User: How does an antibody hold a largely helical surface that mixes charged side chains, many of them lysines, with greasy leucine and phenylalanine? The target is fluorescence recovery protein, and the binder is an antibody Fv.

Target sequence: MTQVDWPSTETEIARKAFHKGNERAVTVLIGVIQTKSQSLNSLESVCSLHDYLSTERYEIEGRMEFNYDTILFSLAEMMKRNLIEATDLQGLDPKKVSKIKAMSLF

Starting design: VH: QVQLVQSGAEVKKPGASVKVSCKASGYTSTNYSMHWVRQAPGQGLEWMGRIDFKYDTKKYAPRLQDRVTMTRDTSTSTVYMELSSLRSEDTAVYYCARLSSEGYDYWGQGTTVTVSS VL: DVVMTQSPLSLPVTLGQPASISCKSSQSLVHNGDKYGLNWFQQRPGQSPRRLIYEGSNRDSGVPDRFSGSGSGTDFTLKISRVEAEDVGVYYCMQTYSEYITFGQGTRLEIK

Backbone model:
Amino acid sequence: MTQVDWPSTETEIARKAFHKGNERAVTVLIGVIQTKSQSLNSLESVCSLHDYLSTERYEIEGRMEFNYDTILFSLAEMMKRNLIEATDLQGLDPKKVSKIKAMSLF
Amino acid sequence: QVQLVQSGAEVKKPGASVKVSCKASGYTSTNYSMHWVRQAPGQGLEWMGRIDFKYDTKKYAPRLQDRVTMTRDTSTSTVYMELSSLRSEDTAVYYCARLSSEGYDYWGQGTTVTVSS
Amino acid sequence: DVVMTQSPLSLPVTLGQPASISCKSSQSLVHNGDKYGLNWFQQRPGQSPRRLIYEGSNRDSGVPDRFSGSGSGTDFTLKISRVEAEDVGVYYCMQTYSEYITFGQGTRLEIK
């Protein structure tokens, strides 16, 4: 989809859900880091935490940009992760909601 | 190249539990969920739920949600479906399936679970 | 909860003739103007199911072009333009529109 397919009211709904999903993803990440940090006991465990953070940073940076071409996929991934709910999409075109829901089941 | 290999047939008594495994090989990924579908003798397909392998999130069919539990083991690329409080009506072939919104679907060979007194 | 109702439940057909299977949903499956929430599966005797059609009308990889899906809203159809012996089996529609997947009851296709 492109910007032409997104009326401003729908864009605002999608941006809000996207922002909520990203905020909750960061909250989850912080919890995981805290837990892993408490378990550090060797060079190997330190290197494991480093590798984990490197992977997570790359994925987060890829998700932070709102992009009309990928927003349906991004919202579907957030729904699959339980970071957003169907009610967060209320007001979007039913066709868009359908696609997001279907993608989140796979 | 993608293969889903399920555990062997089970015979159980009413009230027991069963845990069926599904080991995945030949695909890269963390972008797909694993689905469980069962089929009673002579009957149609019934979706039981799905588990997302990467994020460990679950969605269960409402009719079964009180009795079904899905788990996964990332080290062995295996998902599990456990059904508790078994009844004779739970006699079925249980399939794991990787379904996608496009492209190929892949199905395990099926696991026969028989519940009899 | 989306209920999928198939008809007929049993479909005897003459080899080489067309076959048509109907699936009706209790809710509209519209998605971007397409039949996105509708899929068709085939289960040959003694085998695991196999998807034929996704998003209402798209053939899955390796599915012969004699299979086609159509319909919109609540009414969907799977057509086989010329039935072959290998088409014997049970056909299921499946919806993915809601949070939960549901299948139709199945249509058993047999050669007369």

Expert: It has to cover nonpolar groups while leaving charged ones paired or in water. The structures and outcomes here are all computed, with each mutation's effect inferred from a predicted complex rather than measured. Binder residues carry H: or L: for the heavy or light chain, and target residues have no prefix. Numbering runs sequentially along each chain, following no antibody scheme.

User: Up, down or flat: binding with glutamate in place of H:Tyr55 and valine in place of L:Tyr36?

Expert: Far down from the start, by prediction. H:Tyr55 in CDR-H2 originally lies against Arg81, and L:Tyr36 in CDR-L1 against Lys99. The candidate has no reliable modelled position, and neither mutation can be blamed alone.

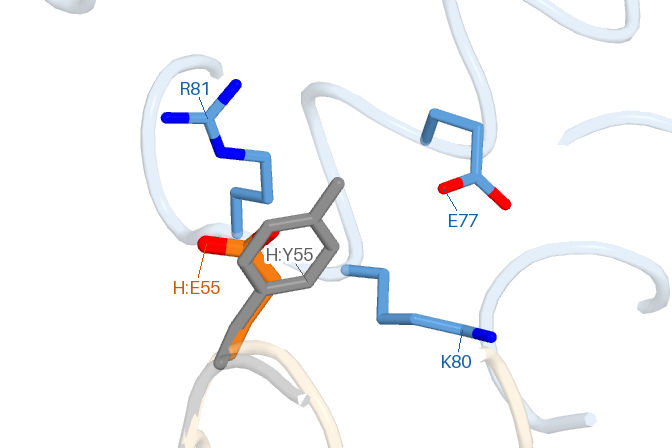
Glutamate in place of H:Tyr55, overlaid on the earlier pose near Glu77, Lys80 and Arg81, with the old side chain gray, the new orange and target residues blue. In every panel, a dashed line is a polar contact in that particular model; the text goes by what most predictions agree on, which may be fewer bonds.

User: Does phenylalanine in place of H:Tyr32, with glutamine in place of H:Asp52, gain affinity?

Expert: No, predicted affinity falls sharply. H:Tyr32 in CDR-H1 only grazes Phe106, whereas H:Asp52 in CDR-H2 forms a salt bridge with Lys80. Losing that charge is a plausible cause, but the mutations come together and the new pose is uncertain.

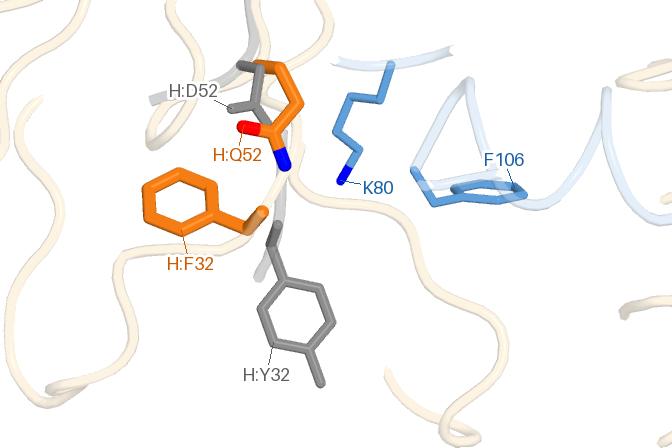
Glutamine in place of H:Asp52 and phenylalanine in place of H:Tyr32, overlaid on the earlier pose with Lys80 and Phe106.

User: In your view, does tyrosine in place of L:Ile101 push affinity up or down?

Expert: Down, and steeply, in the prediction. This CDR-L3 isoleucine just reaches Leu105. A bulky ring may not fit there, though no dependable pose is available to show it.

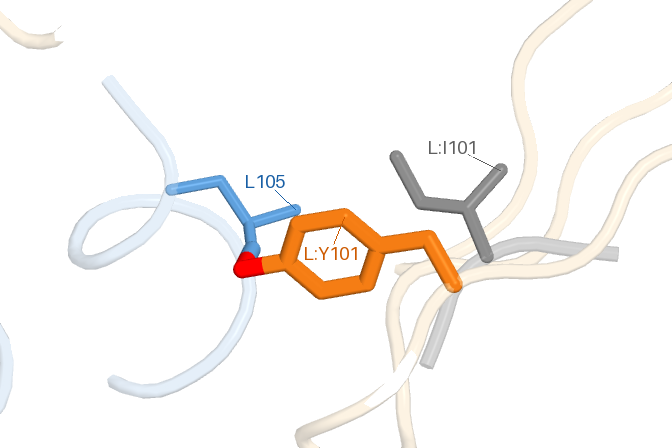
Tyrosine in place of L:Ile101, with Leu105.

User: Characterise the outcome of leucine in place of L:His31.

Expert: Predicted binding is impaired. The CDR-L1 histidine rests against Ser98 and Lys99. Leucine lacks its flat ring and polarity, either of which could matter, but its own contacts cannot be assigned with confidence.

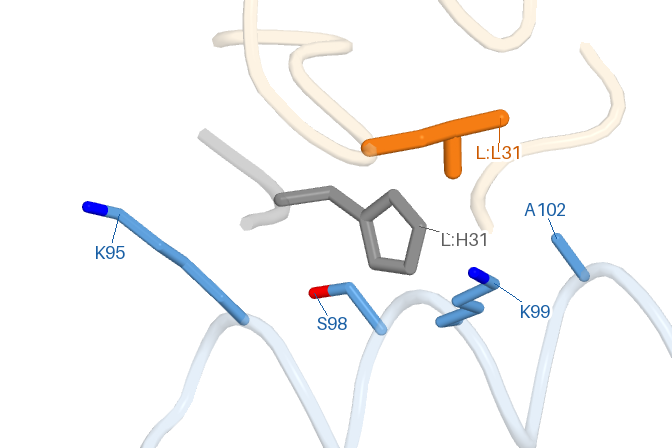
Leucine in place of L:His31, with Lys95, Ser98, Lys99 and Ala102.

User: Does tryptophan in place of both H:Ser33 and L:His31 help or hurt?

Expert: It is predicted to hurt badly. H:Ser33 in CDR-H1 lightly brushes Lys80, Leu105 and Phe106, while L:His31 meets Ser98 and Lys99. Either large ring could crowd the interface, and the uncertain structure does not say which.

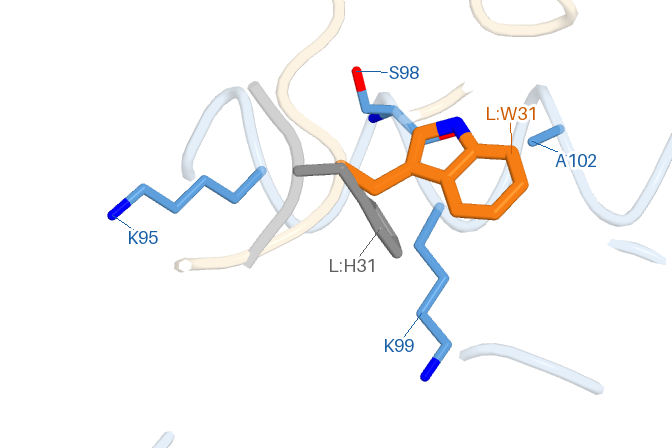
Tryptophan in place of L:His31, overlaid on the earlier pose with Lys95, Ser98, Lys99 and Ala102.

User: Up, down or flat: binding with tyrosine in place of L:His31?

Expert: About flat, as modelled, so the start remains the best design so far. Tyrosine keeps Ser98 and Lys99 and also reaches Lys95 and Ala102. Meanwhile H:Arg50 loses its hydrogen bond to the Ser104 backbone, perhaps cancelling the benefit.

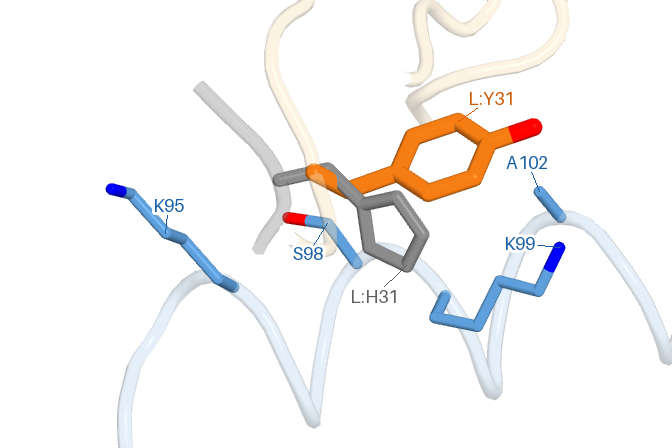
Tyrosine in place of L:His31, with Lys95, Ser98, Lys99 and Ala102.

User: Is methionine in place of H:Ser101 a gain-of-affinity mutation?

Expert: Yes, predicted affinity improves. In CDR-H3, serine contacts only Phe106, while methionine spans Ala102, Met103 and Phe106. Its long, flexible side chain probably buries more of this nonpolar patch. The candidate becomes the best design so far, and the methionine carries forward.

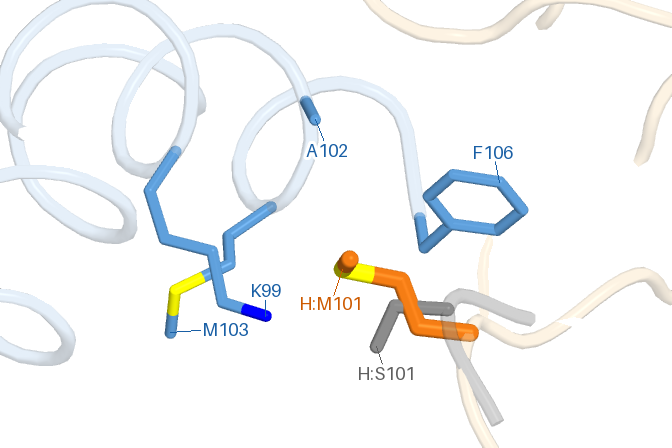
Methionine in place of H:Ser101, with Lys99, Ala102, Met103 and Phe106.

User: Which way does arginine in place of L:Glu55 push that design's affinity?

Expert: Down, by prediction. The CDR-L2 glutamate forms a salt bridge with Lys99, whereas arginine, sharing the lysine's charge, finds no stable partner. Contacts from L:His31 to Lys99 and L:Asn32 to Met1 also go, as does the H:Arg50 hydrogen bond to the Leu105 backbone.

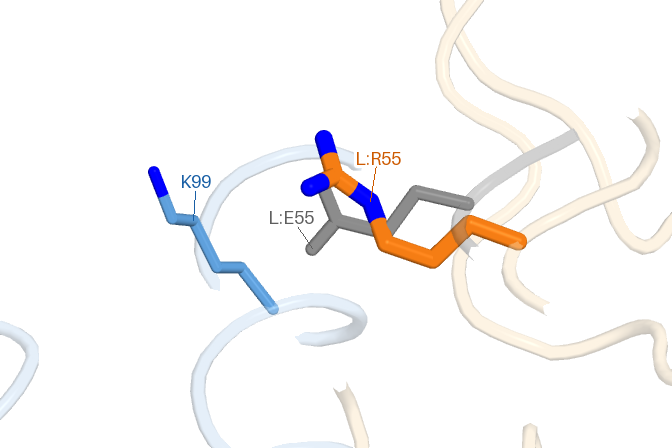
Arginine in place of L:Glu55, with Lys99.

User: Characterise binding with glutamate in place of H:Lys54.

Expert: Severely impaired, in the prediction. This CDR-H2 lysine pairs with Glu59. Reversing its charge would set acid against acid, a likely explanation, although the candidate cannot be placed reliably.

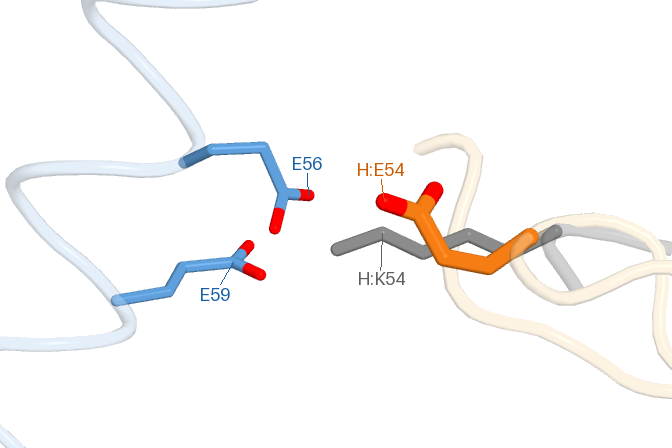
Glutamate in place of H:Lys54, with Glu56 and Glu59.

User: Does asparagine in place of H:Ser33, with alanine in place of H:Thr57, help or hurt?

Expert: It hurts predicted binding greatly. Asparagine presses more closely on Lys80 and Phe106. Alanine in CDR-H2 still touches Arg81 and Asn82 but loses threonine's hydrogen bond to the Lys80 backbone. H:Arg50 gains a bond to that backbone and H:Lys54 pairs with Glu56, yet the salt bridge from H:Asp52 to Lys80 breaks. That loss may outweigh the gains, whichever mutation causes it.

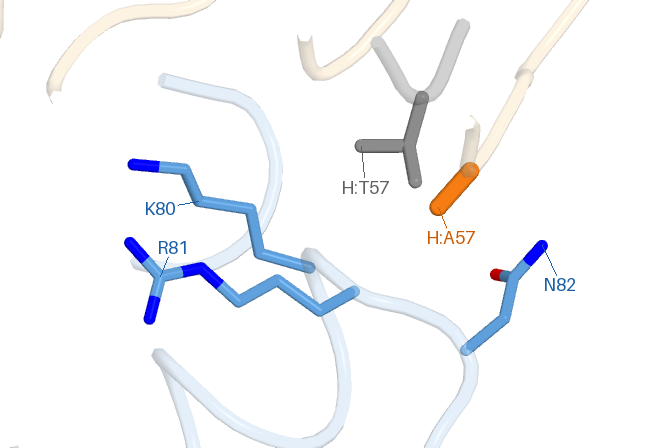
Alanine in place of H:Thr57, with Lys80, Arg81 and Asn82.

User: Up, down or flat: binding with isoleucine in place of L:His31?

Expert: Down, as computed. Isoleucine keeps Lys99 but loses Ser98, and L:Asn32 leaves Met1. With leucine also worse and tyrosine tolerated, a flat ring seems to suit this position. The tryptophan candidate cannot test that, since it includes another mutation.

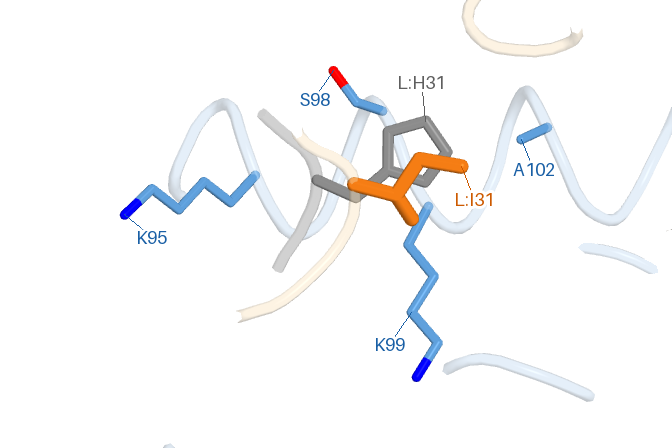
Isoleucine in place of L:His31, with Lys95, Ser98, Lys99 and Ala102.

User: Is tryptophan in place of H:Asp52 a gain-of-affinity mutation?

Expert: No, it greatly reduces expected affinity. The salt bridge with Lys80 disappears, and the binder adopts a different pose with tryptophan against Phe73 and Met103. This suggests the small acid helps set the binder's orientation.

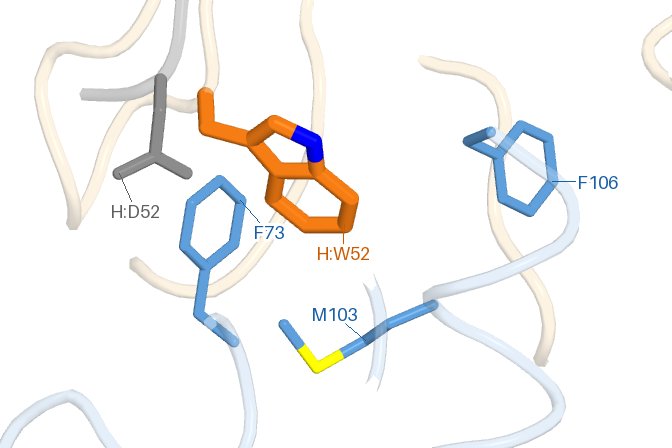
Tryptophan in place of H:Asp52, with Phe73, Met103 and Phe106, the old binder overlaid on the new pose.

User: Would you say methionine in place of H:Thr57 moves affinity up or down?

Expert: Down, in the model. Methionine retains Arg81 but gives up Asn82 and the hydrogen bond to the Lys80 backbone. H:Ser33 and H:Tyr55 gain hydrogen bonds to Lys80 and Arg81, while H:His35 and H:Arg50 lose theirs to the backbone of Leu105 and Ser104. Threonine's compact, polar side chain apparently fits better.

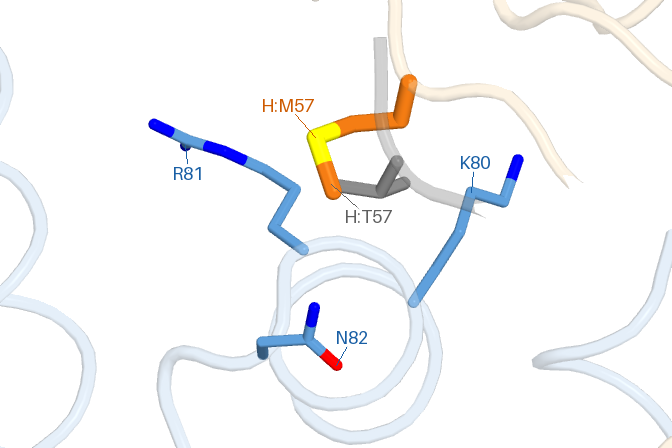
Methionine in place of H:Thr57, with Lys80, Arg81 and Asn82.

User: Characterise the outcome of aspartate in place of H:Ser100.

Expert: Modelled binding is heavily impaired. Both residues merely skim Phe106 from CDR-H3, so direct contact does not explain it. The effect may be indirect: H:His35 loses its bond to the Leu105 backbone, and CDR-L1 loses contacts with Lys99 and Met1.

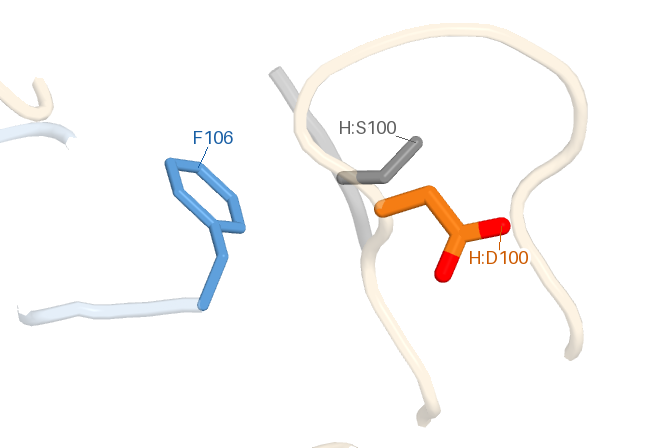
Aspartate in place of H:Ser100, with Phe106.

User: Does serine in place of L:Thr96, with glutamine in place of L:Glu99, help or hurt?

Expert: It hurts a great deal, by prediction. In CDR-L3, serine keeps threonine's contact with Phe106, and glutamine still grazes Leu105, now also Ala86. Packing around Leu105 increases, while H:Arg50 loses its bond to Ser104 and L:Asn32 leaves Met1. These mixed shifts do not readily explain so large a drop.

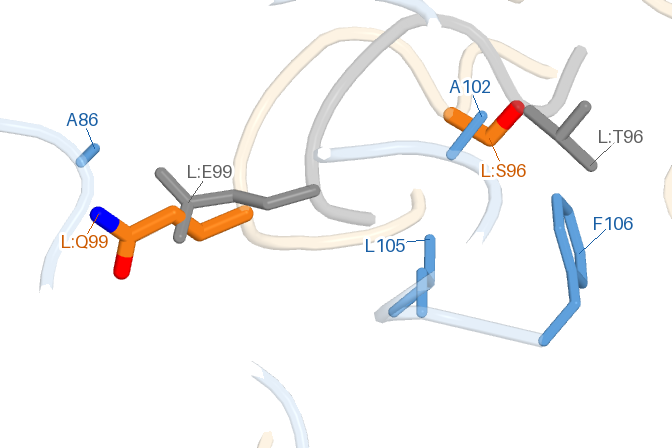
Serine in place of L:Thr96 and glutamine in place of L:Glu99, with Ala86, Ala102, Leu105 and Phe106.

User: Up, down or flat: glycine in place of H:Asp52 with arginine in place of L:Tyr97?

Expert: Predicted binding is far down, with no trustworthy pose. Glycine cannot pair with Lys80, and arginine replaces a CDR-L3 ring lying on Ser98 with a positive charge near several lysines. Either could be costly.

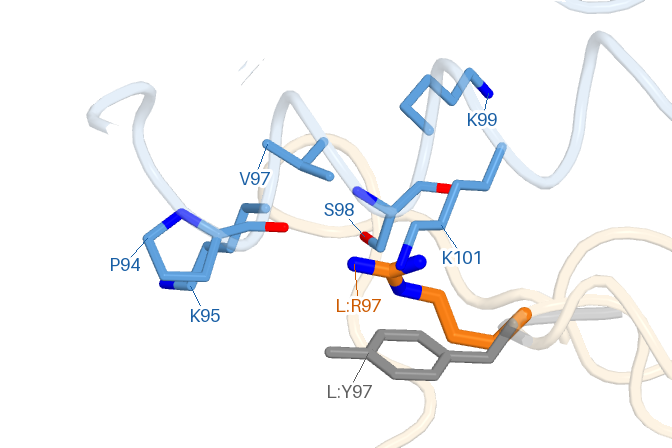
Arginine in place of L:Tyr97, overlaid on the earlier pose with Lys95, Ser98, Lys99 and Lys101.

User: Is leucine in place of L:Val30 a gain-of-affinity mutation?

Expert: Yes, computed affinity improves. This CDR-L1 residue stays against Lys95 and gains a backbone hydrogen bond with Ser98, so the longer side chain may settle the loop more favorably. It joins H:Met101 in the best design so far.

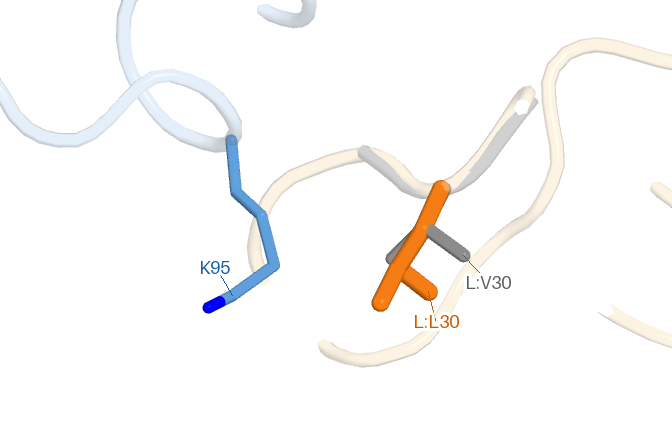
Leucine in place of L:Val30, with Lys95.

User: Which way does affinity move with arginine in place of H:Ser100 and aspartate in place of L:Ser98?

Expert: Up, by prediction, and both are kept. L:Ser98 in CDR-L3 hardly reaches Leu105, whereas aspartate forms a salt bridge with Lys101. Arginine, like the serine it replaces, only skims Phe106. Elsewhere L:Ile101 gains contact with Phe106 and L:Asn32 loses Lys99. The new charge pair is a plausible contributor, but neither mutation is tested alone.

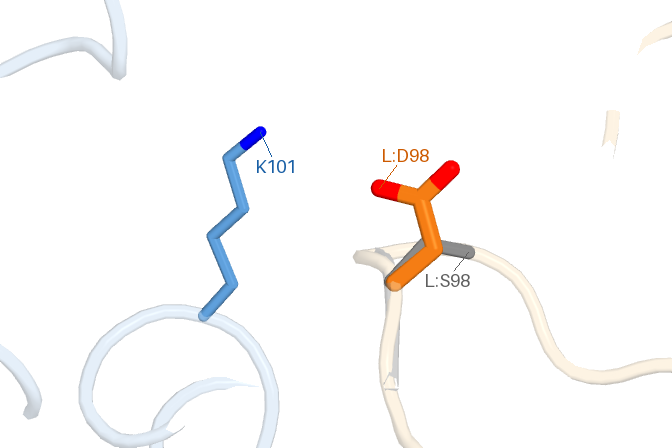
Aspartate in place of L:Ser98, with Lys101.

User: Which design ranks highest overall?

Expert: The one combining H:Arg100, H:Met101, L:Leu30 and L:Asp98. It is predicted to bind far better than the start, with a confidently modelled interface.

Final design: VH: QVQLVQSGAEVKKPGASVKVSCKASGYTSTNYSMHWVRQAPGQGLEWMGRIDFKYDTKKYAPRLQDRVTMTRDTSTSTVYMELSSLRSEDTAVYYCARLRMEGYDYWGQGTTVTVSS VL: DVVMTQSPLSLPVTLGQPASISCKSSQSLLHNGDKYGLNWFQQRPGQSPRRLIYEGSNRDSGVPDRFSGSGSGTDFTLKISRVEAEDVGVYYCMQTYDEYITFGQGTRLEIK

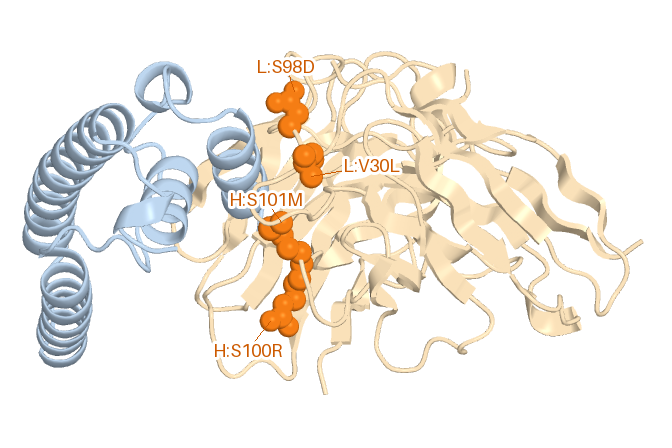
The whole final complex, with the target pale blue, the binder pale orange and side chains that differ from the start as orange spheres.

User: What does this target want from a binder?

Expert: The predictions favor nonpolar cover for the end of the target chain: methionine at H:101 across Ala102, Met103 and Phe106, with H:Leu99, L:Thr96 and L:Ile101 also against Phe106. H:His35 and H:Arg50 supply hydrogen bonds to the neighboring backbone.

Around that patch they favor matched charges: acids at H:52 for Lys80 and L:55 for Lys99, and lysine at H:54 for Glu59. Aspartate at L:98 suits Lys101, though it is supported only alongside H:Arg100. They also prefer threonine at H:57 for the Lys80 backbone, leucine at L:30 beside Lys95, and histidine or tyrosine at L:31.

They argue against reversing or removing those paired charges, placing branched aliphatic residues at L:31 or aspartate at H:100, and putting bulky rings at H:52 or L:101.